A nanobody against a bacterial Amphi-Trp domain protein

The target is a bacterial protein containing an Amphi-Trp domain, and the sequence here may be only one domain of it.

Target sequence: MDREIVKRIVDEAREDESNLVVWDKRDTFTVEPKAEVSVEDEYLRVKMEDGKATVYVEYDAIYKLVVEKDRSSRPGTRAGFGATRG

The binder is a nanobody of 126 residues.

Starting sequence: QVQLVESGGGLVQAGGSLRLSCAVSGRTFDLYDVGWFRQAPGKEREFVAGIRWSGKILYVADSAKGRFTISRDNAKNSVYLQMDSLKPEDTALYYCAATDQPLGLRAGLPEAYAYWGQGTQVTVSS

This is the structural model for those sequences.
């Protein structure tokens, strides 16, 4: 993914206090609003919640970014509308 | 199923460099993340660095930031830990470990790793 696009999506998620779901080709991980995130020259940097380690994601490893705007206390909501079941 | 063998440890003077290797064999297509841990005498096992098996997601402990670099060689099924600017406090037994499920932000937790090597000793003299 292009760095400038990643920066815009990260900035949107942080402004909205939304979760950021980072997709690579095999799996995902979620960056919560309280997580320290920065868009660096060569990678996305995420500080892990417990502060023990940092995750570095190369931009071309990012298949998709999803901003989960429905982060509030609505269980079962993942994509910003009504409850869903798996 | 998966076997890990570390190499490259040894004695080095402070300020020096070492490159650790972790050779991964067996059912490697099941792997998600490979990590390096270390344990000094009288201390708990500490996460150092990890890498997604794809090679494009890195996990780096604060203690290793700026000094240690993790990488992999797909052709050799190996993961490397390049250690520069070594300090006496880096003296430890270094373990390679691997997971068979995605860690996400749990990469620093030893209990999340299913496979472990025997370790390679790194000794940094002052």
């Amino acid at each position: 993914m292009d760095r400038e696009i990643v920066k815009r999506i990260v900035d949107e998620a942080r402004e909205d206090e939304s979760n950021l779901v980072v997709w690579d080709k095999r799996d995902t991980f979620t960056v919560e609003p309280k997580a320290e995130v920065s868009v660096e020259d060569e990678y996305l940097r995420v500080k892990m919640e417990d502060g023990k380690a940092t995750v570095y994601v190369e931009y071309d490893a990012i298949y998709k970014l999803v901003v989960e705007k429905d982060r509030s206390s609505r269980p079962g909501t993942r994509a910003g509308f009504g409850a869903t079941r798996g | 199923q998966v076997q890990l063998v570390e190499s490259g440890g040894g004695l080095v003077q402070a300020g020096g460099s070492l490159r650790l290797s972790c050779a991964v064999s067996g059912r490697t297509f099941d792997l998600y993340d490979v990590g390096w841990f270390r344990q000094a005498p009288g201390k708990e096992r500490e996460f150092v660095a990890g890498i997604r098996w794809s090679g494009k997601i890195l996990y780096v402990a604060d203690s290793a930031k700026g000094r240690f670099t993790i990488s992999r060689d797909n052709a050799k099924n190996s993961v490397y830990l390049q250690m520069d600017s070594l300090k006496p406090e880096d003296t430890a037994l270094y373990y390679c470990a691997a997971t068979d499920q995605p860690l996400g932000l749990r990469a620093g937790l030893p209990e999340a790793y299913a496979y472990w090597g025997q370790g390679t000793q790194v000794t940094v003299s002052s």

The site takes in a target loop carrying D24, R26 and D27, strand residues including F29, M48 and A53 to V57, and a short helix at D60 and A61. Numbering runs sequentially along each chain, without an antibody scheme. Every structure and every change in binding here comes from computation, with nothing measured.

At the start, nanobody residues 56, 58, 60 and 62 make backbone hydrogen bonds with target E58, Y56, T54 and K52, like neighbouring strands in a sheet. From CDR3, L105 rests against target F29 and M48. Each variant is made from the best design so far, the working design, and compared with it. Mutations are always in the nanobody.

We begin with I57Q/Y59G in CDR2. I57 packs against target D24 and V57, and Y59 against target V55. The pair is predicted to weaken binding, and no reliable pose emerges. A polar glutamine and a bare glycine probably leave the target's valines poorly covered, though we cannot divide the blame.

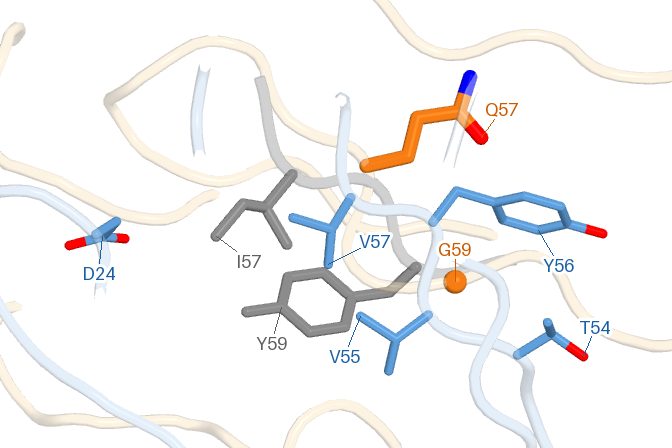
I57Q/Y59G laid onto the earlier pose near target D24, V55 and V57, with old side chains gray, new ones orange and target residues blue. In every panel, a dashed line is a polar contact in that particular model; the text follows the consensus of the predictions, so the two can differ.

S54N changes a CDR2 serine that has no steady contact with the target. This variant is inferior by the score and cannot be placed with confidence. The contacts offer no explanation.

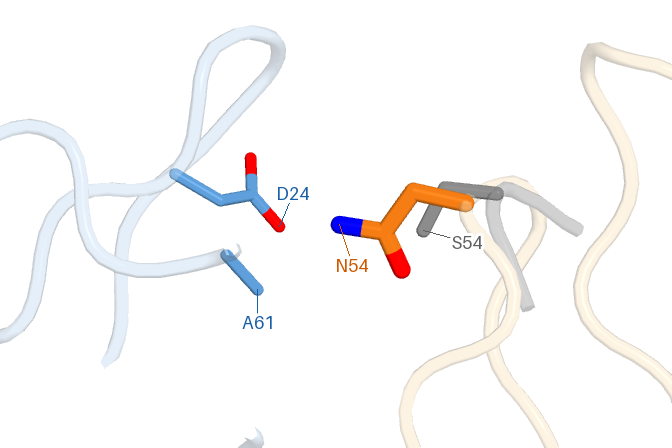
S54N laid onto the earlier pose, with target D24 and A61.

Next comes K56R/Q101R. Besides its backbone bond, K56 packs against target E58, D60 and A61 and forms a salt bridge with D60. Q101, in CDR3, has no lasting contact. The modelled interface improves greatly, and this becomes the working design.

R56 keeps the backbone bond and the packing but loses the salt bridge, while R101 makes no steady contact. Elsewhere, W53 now packs against target R26, I57 reaches target A61, and the L103 backbone bonds to target D27, although L58 stops packing against target Y56. The gain may come from this closer fit, or from added positive charge near an acidic surface. Neither mutation can be credited alone.

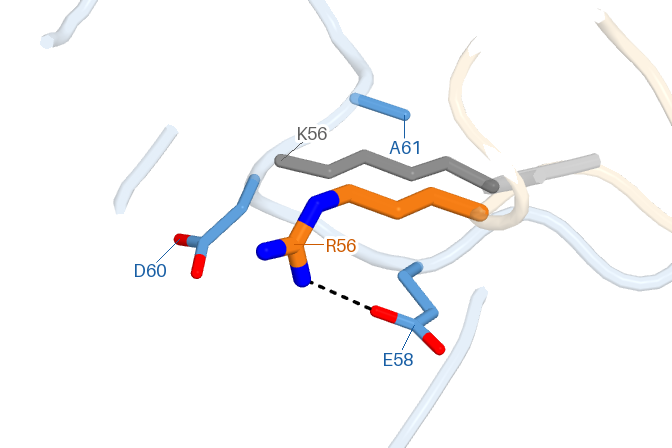
K56R beside target E58, D60 and A61.

L58F replaces a leucine whose remaining contact is its backbone bond with target Y56. It is predicted to destabilize the complex severely, leaving no trustworthy pose. A rigid aromatic ring may be hard to accommodate beside the paired strands.

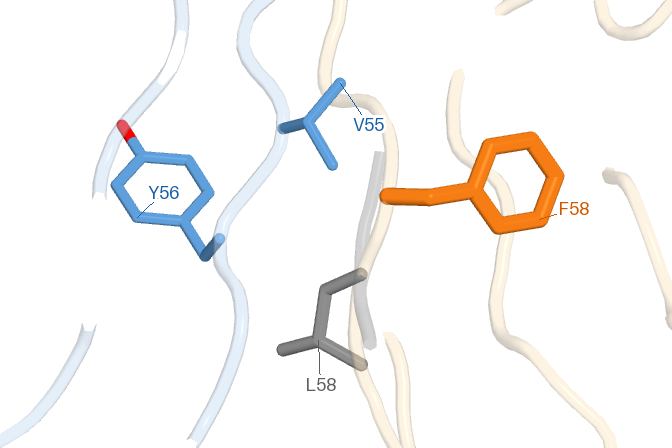
L58F laid onto the earlier pose, with target V55 and Y56.

In S54P/L58K, that same leucine changes along with the serine that lacks a target partner. The modelled interface deteriorates. K58 keeps the backbone bond and P54 makes no steady contact, but W53 leaves target R26, and L103 and G104 lose their backbone bonds to target D27. Proline may reshape CDR2 next to W53, though the lysine could also contribute.

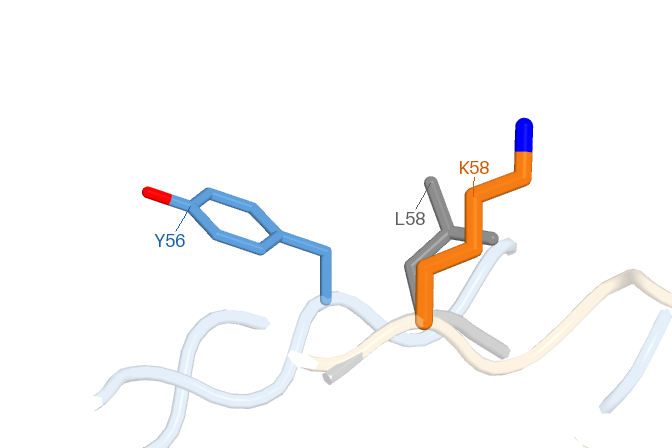
L58K beside target Y56.

D30E lengthens a CDR1 side chain that has no regular contact with the target. It is predicted to be very damaging, and the pose becomes uncertain. The contacts do not explain why, although neighbouring L31 bonds to target R26, so the shape of this loop may matter.

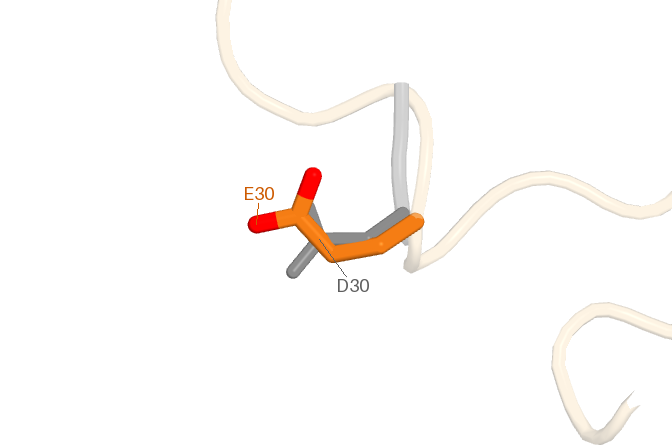
D30E laid onto the earlier pose, with no target residue close enough to draw.

G104S/G108R replaces both CDR3 glycines. G104 makes a backbone bond to target D27, while G108 has no steady contact. By the score the variant is far inferior, with no dependable pose. Glycine permits tight turns and close approaches, and either replacement could interfere with those.

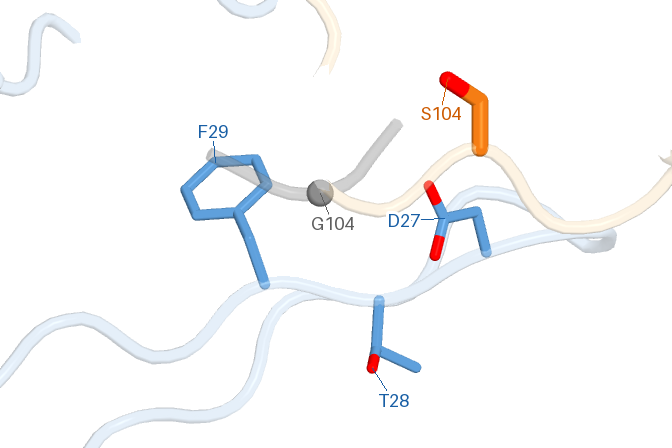
G104S laid onto the earlier pose, with target D27, T28 and F29.

Now take R56I/L103V. R56 bonds through its backbone to target E58 and packs against target E58, D60 and A61, and the L103 backbone bonds to target D27. The pair is predicted to weaken binding sharply, and no convincing pose is found. Removing a positive charge beside acidic residues is a plausible cause, but valine's branching near the backbone might also strain CDR3.

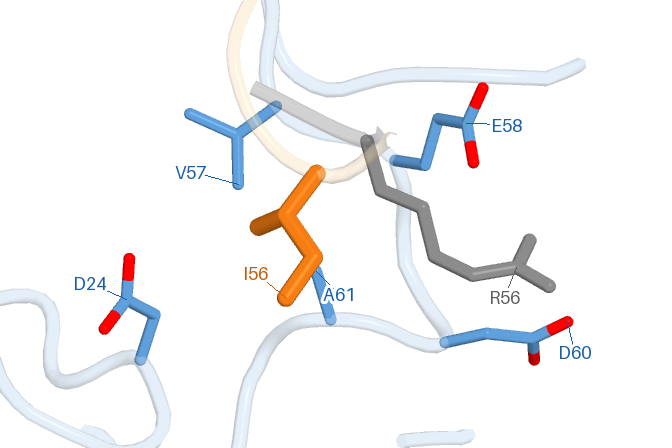
R56I with target V57, E58, D60 and A61.

R52N alters a CDR2 arginine that packs against target D24 and forms salt bridges with both target D24 and D27. The modelled interface deteriorates badly, and the nanobody has no clear placement. Asparagine is short and neutral, so it presumably cannot hold the two carboxylates.

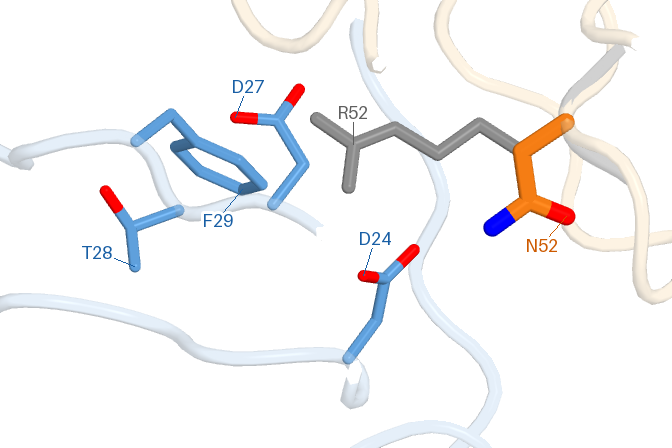
R52N laid onto the earlier pose, with target D24, D27 and F29.

R52K/W53K changes that bridging arginine together with the tryptophan lying against target R26. This is predicted to destabilize the complex. K52 keeps a salt bridge with target D27 only, and K53 merely grazes that residue. L31, L103 and G104 lose their backbone bonds to the target loop, and nanobody D33 comes close to the like charge of target D27. Lysine seems unable to span both aspartates as arginine's broad tip does, but losing the tryptophan ring may matter too.

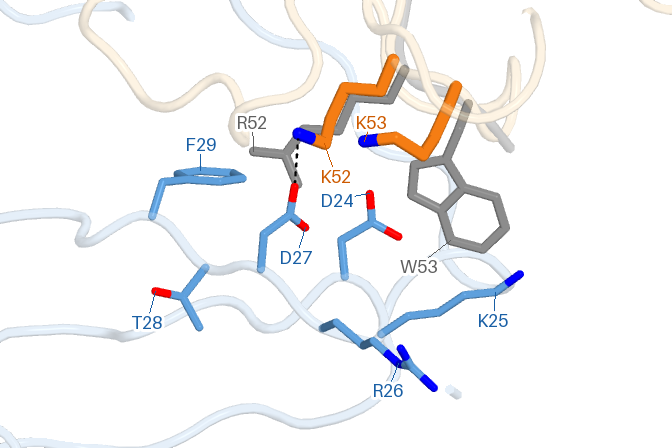
R52K/W53K with target D24, R26 and D27.

L58P/A114D pairs the leucine bonded to target Y56 with a CDR3 alanine that has no steady contact. The combination is predicted to be highly damaging and yields no reliable pose. Proline has no backbone NH to donate and fits strands poorly, which makes it the likelier cause, though the aspartate is not tested separately.

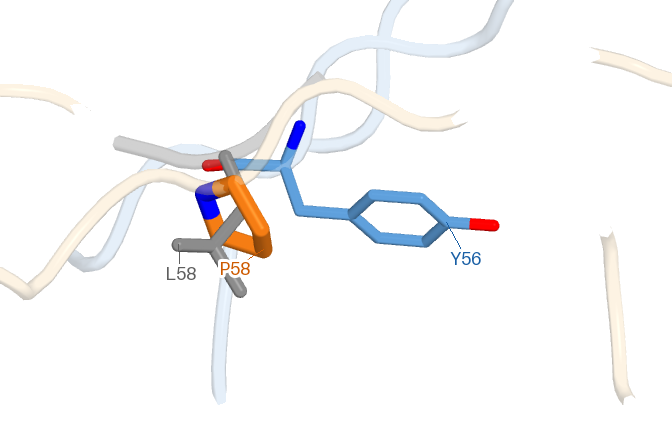
L58P laid onto the earlier pose, with target Y56.

With R52N/W53D we return to the bridge across target D24 and D27 and the packing against target R26. The variant is much inferior by the score, again without a credible pose. R52N was already very costly alone, so we learn little about the aspartate, although it adds negative charge near an acidic loop.

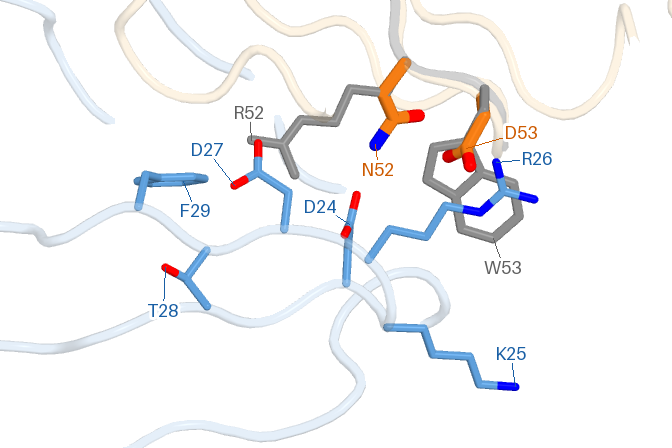
R52N/W53D laid onto the earlier pose, with target D24, R26 and D27.

L58P/G104S changes two residues that make backbone bonds, to target Y56 and D27 respectively. It is predicted to weaken binding greatly, and the pose is unresolved. The strand pairing and the CDR3 turn may both be disturbed.

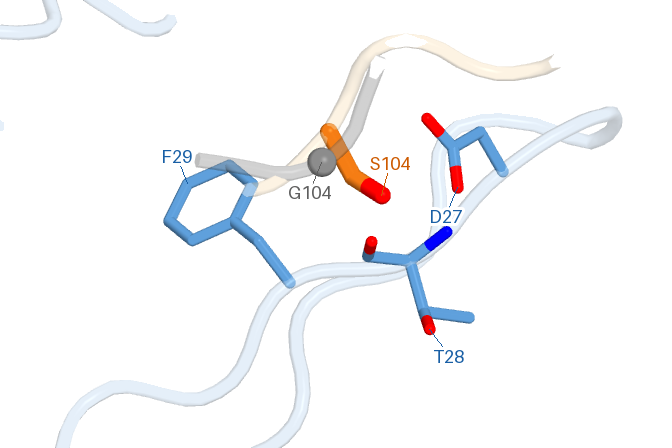
G104S laid onto the earlier pose, with target D27, T28 and F29.

G108P replaces the CDR3 glycine that has no steady target contact. The mutation is predicted to strengthen binding, and it joins K56R/Q101R in the working design. P108 packs against target M48 and G51, extending the nonpolar contact that L105 makes with that methionine. Its ring probably supplies a compact hydrophobic surface and may also stiffen the loop in a suitable shape.

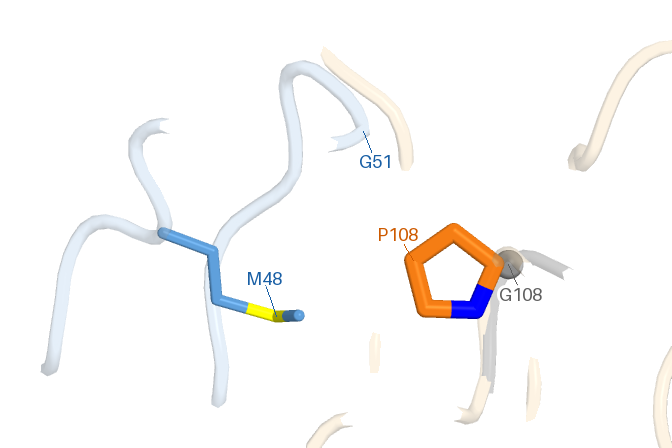
G108P beside target M48 and G51.

L58R/L103I swaps the leucines whose backbones bond to target Y56 and D27. The changes are predicted to be tolerated, with essentially no difference, so the working design stays. R58 preserves its backbone bond, while I103 only brushes target D27. Position 58 apparently accepts a long, flexible side chain, and the bond from 103 may be dispensable, unless the two effects cancel.

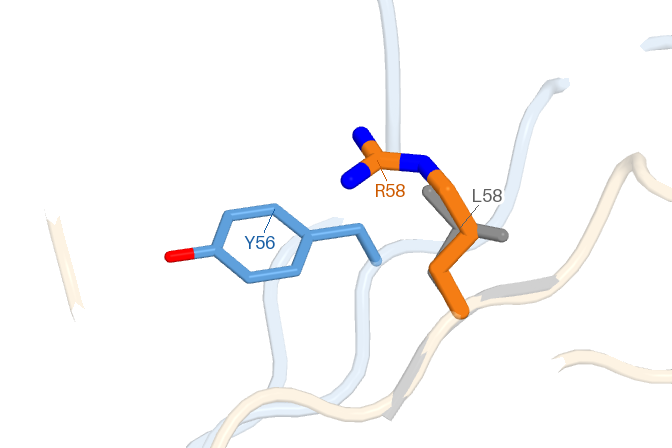
L58R beside target Y56.

G104S now comes by itself, at the glycine bonded to target D27. The modelled interface deteriorates. The serine makes only glancing contact with target T28 and F29, and both 103 and 104 lose their bonds to target D27, although Y59 gains packing against target M48. Even a small side chain seems to push this turn out of position.

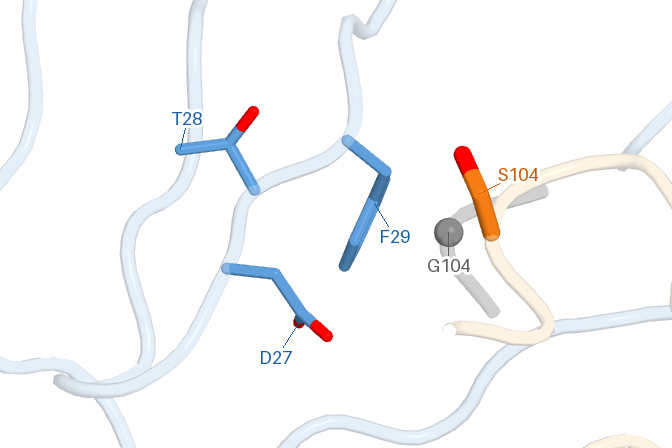
G104S with target D27, T28 and F29.

L58F/P108I changes the leucine paired with target Y56 and the proline resting on target M48 and G51. It is predicted to destabilize the complex markedly. The pose shifts, and neither new residue holds a steady contact. W53 loses a hydrogen bond to target D24, and P102 no longer packs against target D27. Since L58F was very costly alone, the isoleucine's share is unknown.

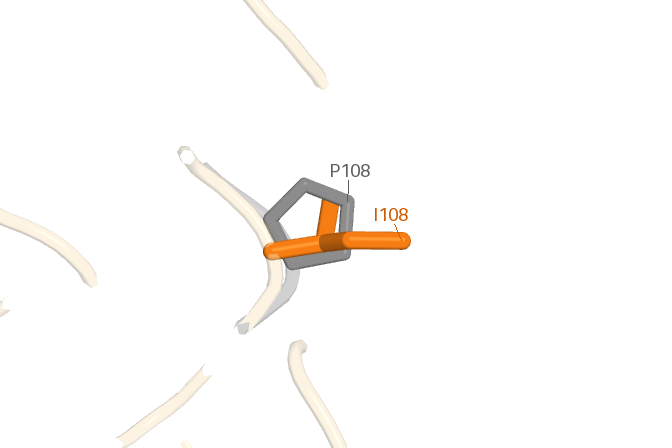
P108I with the old binder laid onto the new pose, and no target residue close enough to draw.

In I57L/L103N, the isoleucine is the one packed against target D24, V57 and A61, and the leucine bonds through its backbone to target D27. The pair is predicted to be severely damaging, with no reliable pose. That pocket may need isoleucine's particular shape, or asparagine may alter the CDR3 turn.

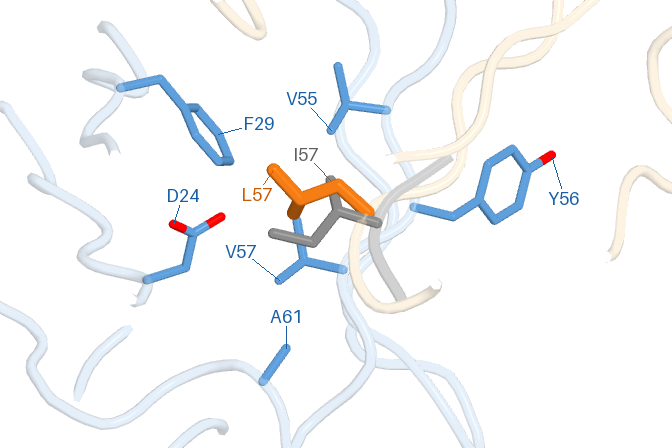
I57L with target D24, V57 and A61.

G104I puts a branched hydrophobic side chain on the glycine bonded to target D27. This variant is inferior by the score. I104 packs against target F29, and Y59 against target M48, but the bonds from 103 and 104 to target D27 disappear. As with serine, the added packing does not seem to repay the displaced backbone.

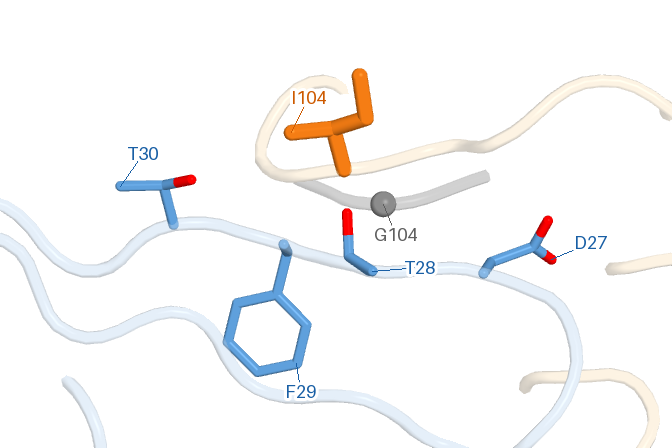
G104I with target D27, F29 and T30.

The best design overall carries K56R/Q101R/G108P. It is far superior to the start by the score, and its predicted interface is moderately confident.

Final sequence: QVQLVESGGGLVQAGGSLRLSCAVSGRTFDLYDVGWFRQAPGKEREFVAGIRWSGRILYVADSAKGRFTISRDNAKNSVYLQMDSLKPEDTALYYCAATDRPLGLRAPLPEAYAYWGQGTQVTVSS

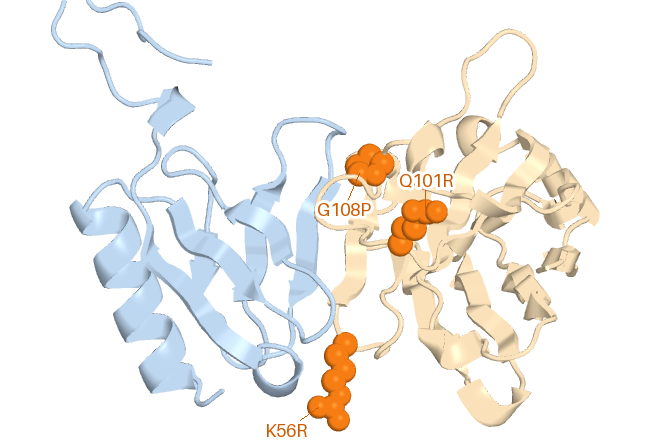
The final complex, with the target pale blue, the nanobody pale orange and the side chains that differ from the start as orange spheres.

So what does this target want? The predictions favor a binder that pairs its backbone with the target strand through positions 56, 58, 60 and 62, with I57 and Y59 covering target V57 and V55. Position 58 accepts leucine or arginine, whereas every variant with phenylalanine or proline there fares much worse.

At the target's acidic loop, they favor arginine at 52 to bridge target D24 and D27, and glycine at 104 to let the backbone approach. W53 is worth keeping against target R26, though it is never changed alone. Over target F29 and M48, they favor nonpolar contact from L105 and P108. The arginines at 56 and 101 are supported only as a pair.

The predictions argue against removing the charge at 52, adding a side chain at 104, or assuming that residues without target contacts, such as nanobody D30 and S54, are free to change.